# Editing a minibinder against 1-acyl-sn-glycerol-3-phosphate acyltransferase

The target is 1-acyl-sn-glycerol-3-phosphate acyltransferase from Gammaproteobacteria.

Target sequence: MTVQLRLPWYRRGLRVAQLLIHTACGLALATTVKLDPTSRLDPARLGQWWAVRLLRILGIQLTCHGSAAQGGRVTVANHVSWLDIFVLLAAEPTRFVSKSEVRDWPVAGWLASALGTFYIRRGKGAAAPLVERLVPHLQQGGVVVIFPEGTTSDGRQVLPFHARLFAAAVESGVAVQPAALRYGATADGHFPAPFIGDDDLLSHLRRLIQVPTLRAELHYCPVITHGGALRREDLARQAQKAIETALGLTPSASKPRRAAAPTDAARRDGTIDALLS

Starting binder sequence: MWKFYSKKKRAFLIFAFFLLILDIKFGQFVNPDDPRGIHFFKDKNGVSHLVTFKEYLELKKKQ

Backbone model:
Amino acid sequence: MTVQLRLPWYRRGLRVAQLLIHTACGLALATTVKLDPTSRLDPARLGQWWAVRLLRILGIQLTCHGSAAQGGRVTVANHVSWLDIFVLLAAEPTRFVSKSEVRDWPVAGWLASALGTFYIRRGKGAAAPLVERLVPHLQQGGVVVIFPEGTTSDGRQVLPFHARLFAAAVESGVAVQPAALRYGATADGHFPAPFIGDDDLLSHLRRLIQVPTLRAELHYCPVITHGGALRREDLARQAQKAIETALGLTPSASKPRRAAAPTDAARRDGTIDALLS
Amino acid sequence: MWKFYSKKKRAFLIFAFFLLILDIKFGQFVNPDDPRGIHFFKDKNGVSHLVTFKEYLELKKKQ
């Protein structure tokens, strides 16, 4: 009988109410940004505030190892969950590249468009229009996040990076910063954060609201400074290797299976409660 | 059914409530020293933790 594994129903009800109110706040904020004739609001900073509050409502404890670099750059992250957007946004104001279908989603599309999301269509040649829009943003000192796996994974492996998504970094010459994302397990060893396969948002949210706290780790790796001299395939390879190293994953299955399981040691170092005690 | 009989009144009240909340929360963002702002605390190992303002003040006291 381990009650600390799940929130009581009344606490879950409170969390649902908070999520609904905060979503409405986000929609109102997005509308304000879209209708701002002066362009004085900074959508990325407002998005950061919103993301921080969302993580707090969901009980997500964010820790950052390393720091975001300065200046225009392409942040490259492994992709585990829709939560990745908000973890990265909480850590710094940024814009994202997303597939174009997201633009048409009722709530998510409105929020993403207000944030200034760059959309990419499926198919060959889709990267060129995206690169044309990204390069000015990057050269003006802007930051954009890409998820070059192209889909989400369970976080126990990094899927091969699509080199074509690095084209904007090559053309602009801006640095690439790998960022590794890892979510913790519940006390009974389940991983609620991955959003993979046939998962849908509502069922995933239903699972997440039950979890009292969830650790999220963000590892900012050293930047890859290339000045346009590296091919996109080399950038992709270096970024993937950096992320795998930060996550303690080896390329290919070279280590014994029994040695792969992490211990509880990482849990005791990073919780807010441990720091306050 | 309460939502049927006062639909326009409820919509107005909900909208006004969210505008009030937005104004309060926007103030947090505009002033970074505001207690409701975004705070990261870097621990002795160099790891930054996203914390509330109250937690930030308590952790700063402990050094």

All structures and effects on binding described here are computed predictions, not laboratory measurements.

## Step 1: F18L, K25F, L50F and E55I

Together, F18L, K25F, L50F and E55I score below the starting design, which remains the incumbent, the best design so far. Of the original residues, only L50 has steady contacts: from the binder's second strand, it packs against target V52 and L62 and forms a backbone hydrogen bond with L62. Phenylalanine may crowd this site, but the edited binder cannot be placed reliably, so the cause is uncertain.

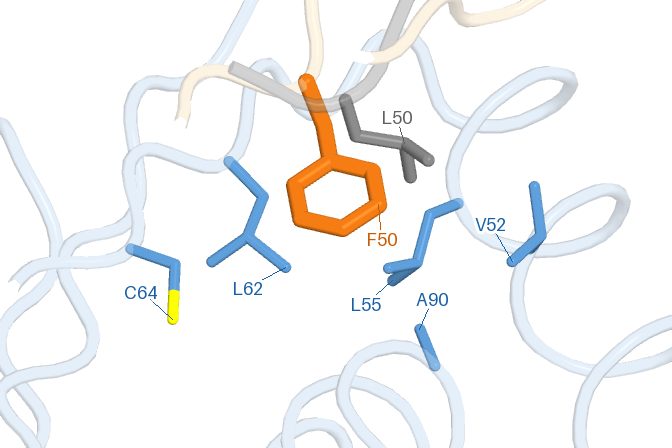
L50F with target V52, L55, L62, C64 and A90, showing the old side chain in gray, the new one in orange and target residues in blue. Dashes in these pictures mark polar contacts in a single prediction; the text counts only contacts that most of the models share.

## Step 2: I21E, K25I, S48T and K62Q

Predicted affinity is essentially unchanged by I21E, K25I, S48T and K62Q, and they are not kept. The binder shifts, but its T48 makes the same backbone hydrogen bond to target C64 as serine does. The other edited positions have no lasting contact before or after.

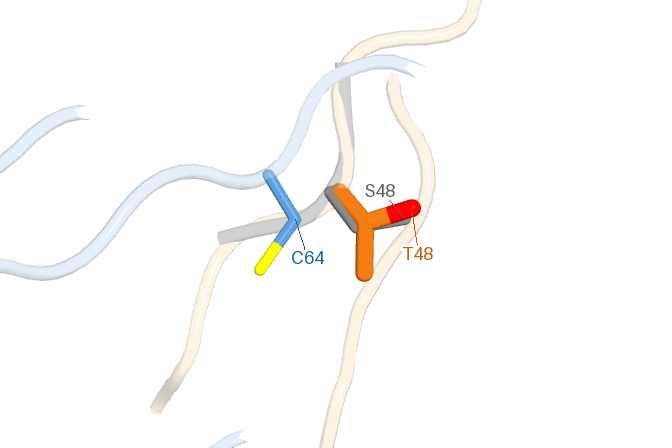
S48T with target C64.

## Step 3: Q28W

Q28W scores about level with the incumbent and is set aside. On the binder's first helix, glutamine only grazes target W49, whereas tryptophan packs against it in a shifted pose. The added aromatic contact brings no clear predicted benefit.

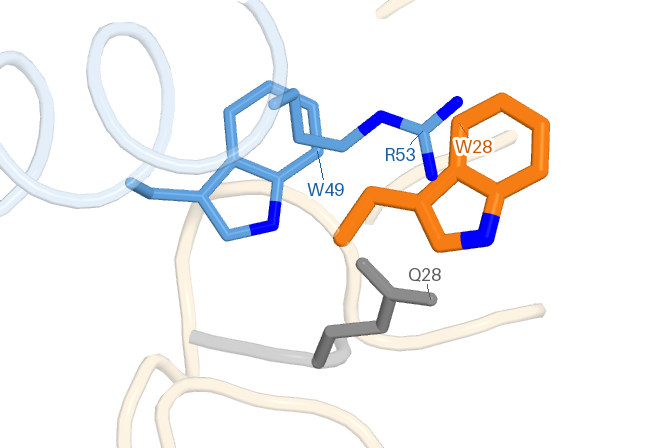
Q28W with target W49 and R53.

## Step 4: S48R

With S48R, predicted affinity is far higher, and this design becomes the incumbent. Arginine preserves the second strand's backbone hydrogen bond to target C64, packs against that residue and hydrogen-bonds to the backbone of target G66. Its length and polar tip plausibly provide a reach that serine and threonine lack. The first helix gains contacts too: binder K9 meets target L35, and binder L19 meets target A24 and C25.

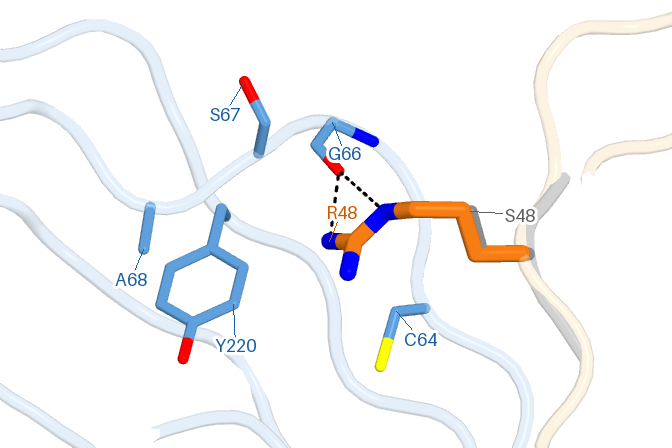
S48R with target C64, G66, S67, A68 and Y220.

## Step 5: F12Y, L19K, V30I and E55K

The combination of F12Y, L19K, V30I and E55K is computed to be unfavorable and is discarded. Along the incumbent's first helix, F12 rests on target A28, T31 and L35, L19 on target A24 and C25, and V30 on target L14 and Q18. Binder E55 touches target I272. The edited binder adopts a different pose without any of these contacts. A charged lysine seems poorly suited to the nonpolar site of L19, although its effect is not isolated.

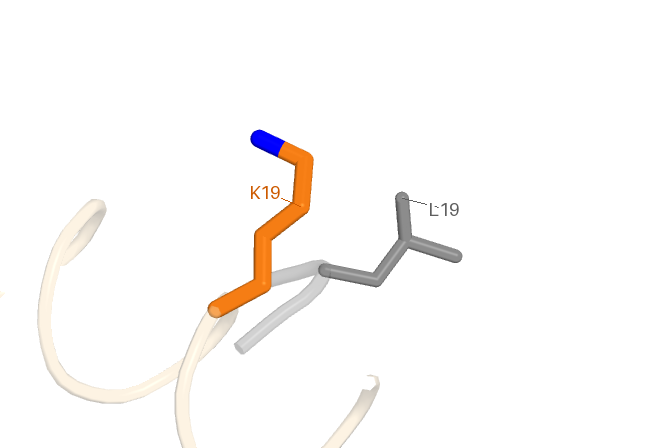
L19K, with the old binder laid onto the new pose and no target residue close enough to draw.

## Step 6: F26S

F26S scores below the incumbent and is not kept. The phenylalanine, on the first helix, covers target A17, Q18 and I21, while serine holds none of them. The binder shifts, gaining contacts through its F17 and I24 but losing packing through K9 and F12. A large nonpolar side chain here probably helps seat the helix.

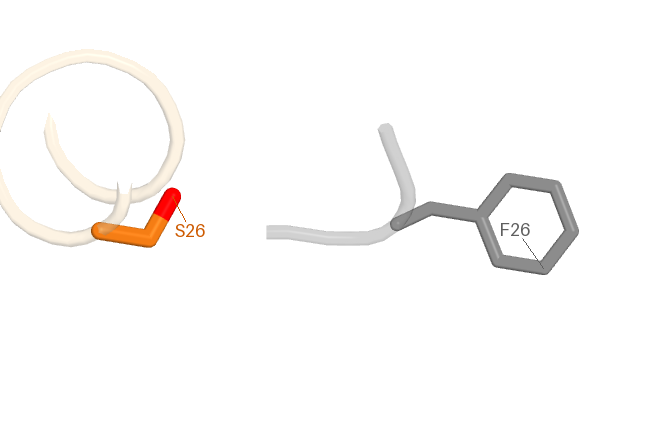
F26S, with the old binder overlaid on the new pose and no target residue near enough to show.

## Step 7: K9T, L19M, L20F and D23I

Predicted affinity is far lower with K9T, L19M, L20F and D23I, so the incumbent stands. Binder D23 lies against target I21, H22 and C25, hydrogen-bonds to H22 and forms a salt bridge with target R53. Isoleucine cannot supply this polar chemistry and makes no stable contact.

Binder position 9 also loses target L35, position 20 loses target C25 and W49, and M19 moves to target A28 and T32. The first helix appears to slide out of register, but no single edit can be blamed.

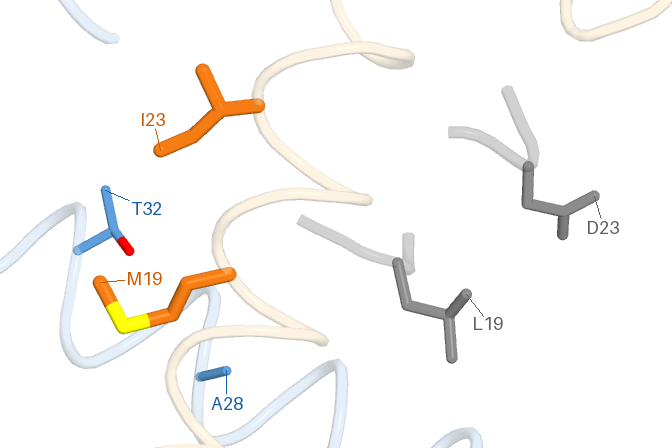
D23I and L19M with target A28 and T32, the old binder laid onto the new pose.

## Step 8: E55R

E55R is computed to be unfavorable and is dropped. Glutamate, on the binder's third helix, packs against target I272, while arginine finds no regular partner. Binder K9 and F12 also lose packing against target L35, as does L19 against target C25. A positive charge may be unwelcome near target R56, though this does not directly explain the distant losses.

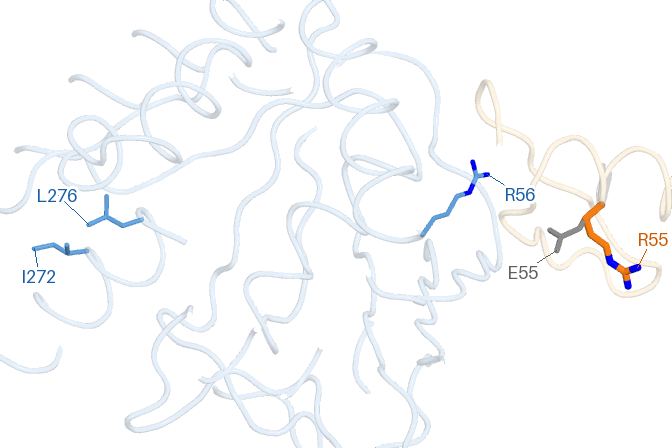
E55R with target R56, I272 and L276.

## Step 9: L20D

The L20D design scores below the incumbent, so leucine stays. That first-helix leucine packs against target C25 and W49. Aspartate engages neither, and the binder shifts, its F12 exchanging target A28 and T31 for T32 and D36. The likely problem is the cost of burying a charge against a nonpolar surface.

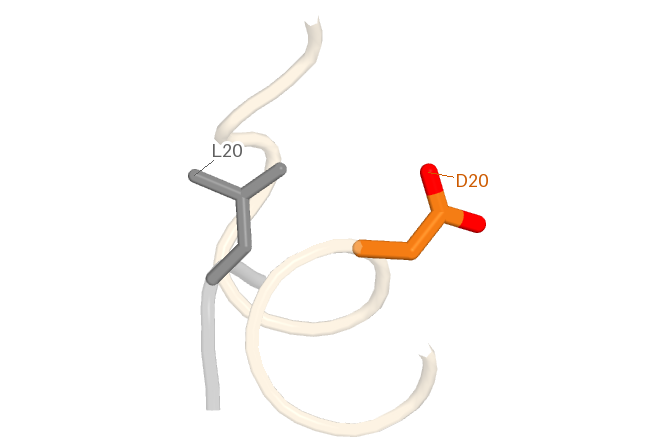
L20D, with the old binder superposed on the new pose and no target residue close enough to draw.

## Step 10: H49Y and V51W

H49Y and V51W together score above the incumbent and are carried forward. On the second strand, Y49 keeps histidine's contact with target T63 but gives up target G270 and L275. In the following loop, W51 trades valine's contact with target I272 for packing against target Q61 and hydrogen bonds to target T63 and the L62 backbone. Binder E55 now engages target Q61 as well.

Tryptophan offers both a broad ring and a hydrogen-bond donor, which may suit this target strand, but the gain belongs to the pair.

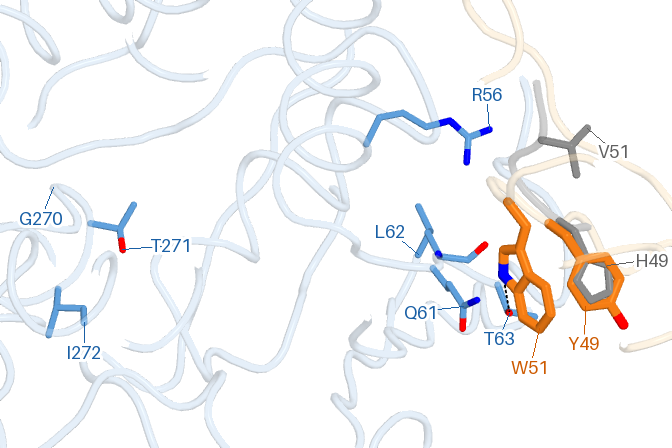
H49Y and V51W with target R56, Q61, L62, T63, G270, T271 and I272.

## Step 11: L22F and L50Y

L22F with L50Y is computed to be strongly unfavorable, and neither is kept. Binder position 22 touches target I21 with either side chain. Y50, however, loses leucine's packing against target V52 and L62, along with its backbone hydrogen bond. Binder Y49 now pairs with target L62, and binder V47 with target C64, indicating that the strand slips by one residue. An aromatic ring may fit poorly at position 50, consistent with step 1, though neither step tests it alone.

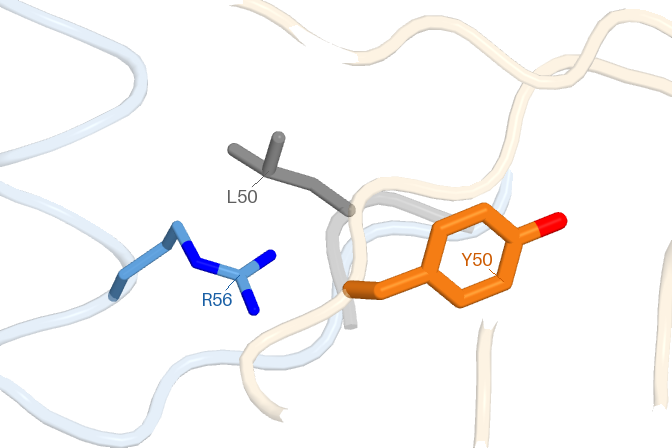
L50Y with target R56, the old binder laid onto the new pose.

## Step 12: A16S, D23E, R48K and Y49R

A design carrying A16S, D23E, R48K and Y49R scores far below the incumbent and is discarded. Much is preserved: binder position 16 still only brushes target A28 and T32, E23 retains bonds to target H22 and R53, and R49 still meets target T63.

Binder K48 keeps the backbone pairing with target C64 but loses arginine's packing there and its hydrogen bond to target G66. Binder L20 and I24 also lose packing. Step 4 makes the missing arginine a reasonable suspect, although the other edits may contribute.

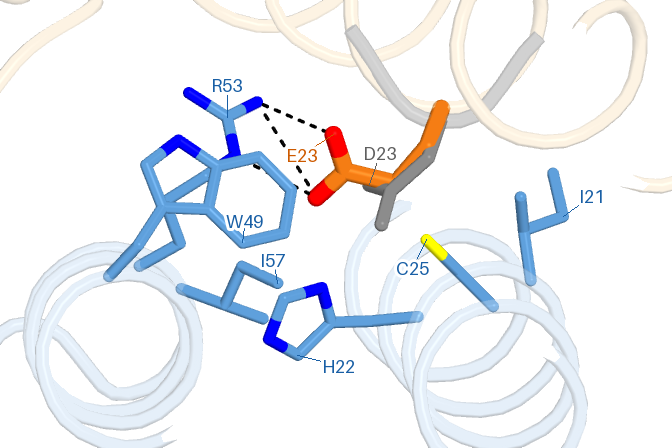
D23E with target I21, H22, C25, W49, R53 and I57.

## Step 13: K3D, G27S, P35G and E55Q

Predicted affinity is higher with K3D, G27S, P35G and E55Q, and all enter the incumbent. On the first helix, S27 hydrogen-bonds to target R53, which glycine only skims, while D3 stays clear of the target. G35, on the second helix, gives up proline's contact with target R56, and binder I38 gains packing against target R53 and R56. Binder Q55 preserves the packing and hydrogen bond to target Q61, so these appear not to need a negative charge.

Binder D23 loses its salt bridge to target R53, suggesting that the bridge is dispensable here. Which edit drives the gain is unresolved.

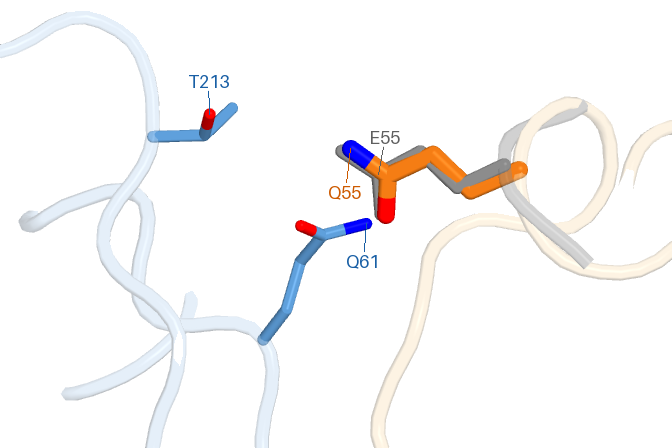
E55Q with target Q61 and T213.

## Step 14: Y5F and H39Y

The pair Y5F and H39Y is computed to be unfavorable, leaving the incumbent in place. F5, on the first helix, gains a contact with target P37, while binder loop position 39 remains unengaged. Binder K9 loses its hydrogen bond to the backbone of target L35, and binder R48 switches from target A91, its partner in the incumbent, back to G66. These mixed changes do not clearly explain the result.

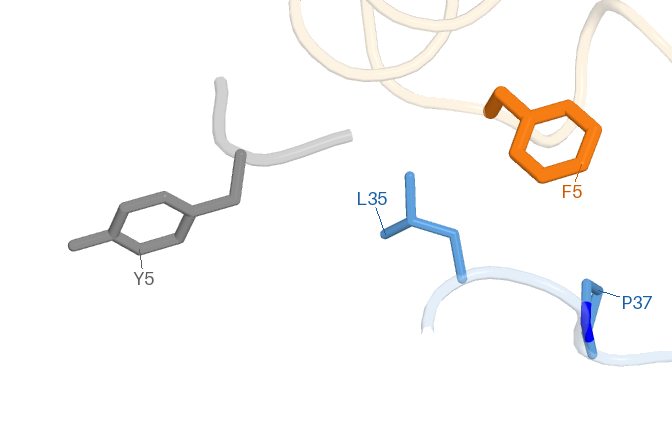
Y5F with target L35 and P37, the old binder overlaid on the new pose.

## Step 15: R36P

R36P gives lower predicted affinity and is not adopted. Arginine, on the second helix, has no persistent target contact, whereas the proline backbone hydrogen-bonds to target W49. Nearby, however, binder D34 loses its salt bridge to target R56, and binder I38 loses target R53. Proline restricts the backbone and lacks an amide hydrogen, so it may distort the segment that positions these neighbors.

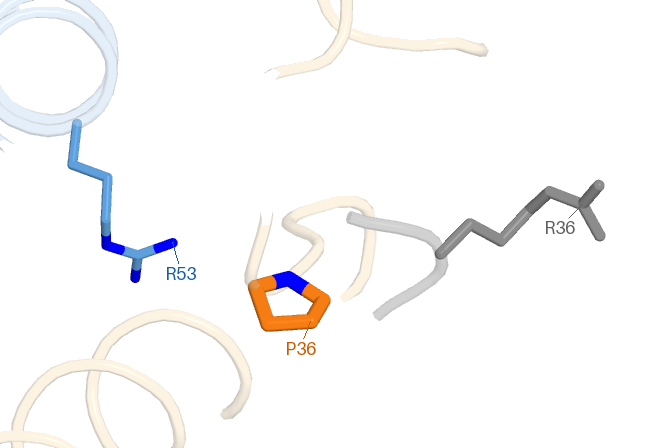
R36P with target R53, the old binder laid onto the new pose.

## Step 16: L20V, V30I, F40R and R48V

Combined, L20V, V30I, F40R and R48V score below the incumbent and are dropped. V20 and I30 maintain the first helix's contacts, with V20 adding target L29. Binder F40, in a loop, packs against target L62, A90 and A91, whereas R40 offers only a hydrogen bond to the A90 backbone. Binder V48 keeps its backbone pairing with target C64 but loses the packing there and the bond to target A91. The losses at positions 40 and 48 are the likelier causes, though they cannot be separated.

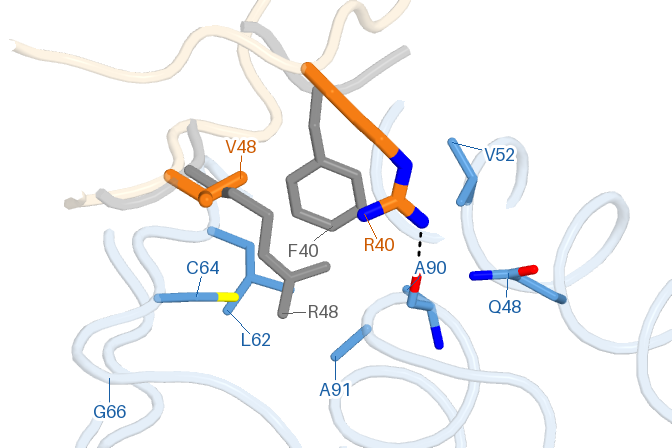
R48V and F40R with target Q48, V52, L62, C64, G66, A90 and A91.

## The design with K3D, G27S, P35G, S48R, H49Y, V51W and E55Q

The best design is the incumbent from step 13, which also carries the edits of steps 4 and 10. Its predicted affinity is far higher than that of the start, and its interface is modelled with confidence.

Final binder sequence: MWDFYSKKKRAFLIFAFFLLILDIKFSQFVNPDDGRGIHFFKDKNGVRYLWTFKQYLELKKKQ

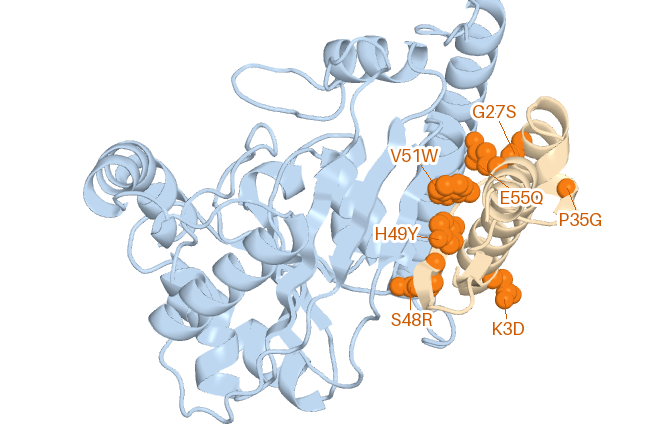
The whole final complex, with the target in pale blue, the binder in pale orange and side chains that differ from the start as orange spheres.

## What the predictions favor for this target

The predictions favor a binder strand paired with target L62 and C64. Arginine at binder position 48 has the clearest support, adding packing and a hydrogen bond to the target backbone. Leucine at 50 fits against target V52, L55 and L62, with binder F40 packing nearby. Binder Y49 and W51, favorable as a pair, cover target T63 and Q61, and Q55 adds a neutral hydrogen-bonding group.

On the binder's first helix, they favor nonpolar side chains against the target helix spanning L14 to L35. Single edits support binder L20 and F26, while the evidence for F12, L19 and V30 comes from contacts and grouped edits. Short polar side chains complete the interface: binder D23, S27 and D34 meet target H22, R53 and R56, respectively.

The binder edits to avoid, each unfavorable alone in the predictions, are L20D, F26S, R36P and E55R. Grouped edits also caution against aromatic rings at position 50, positive charges at 19 or 40, and replacing R48, even with lysine.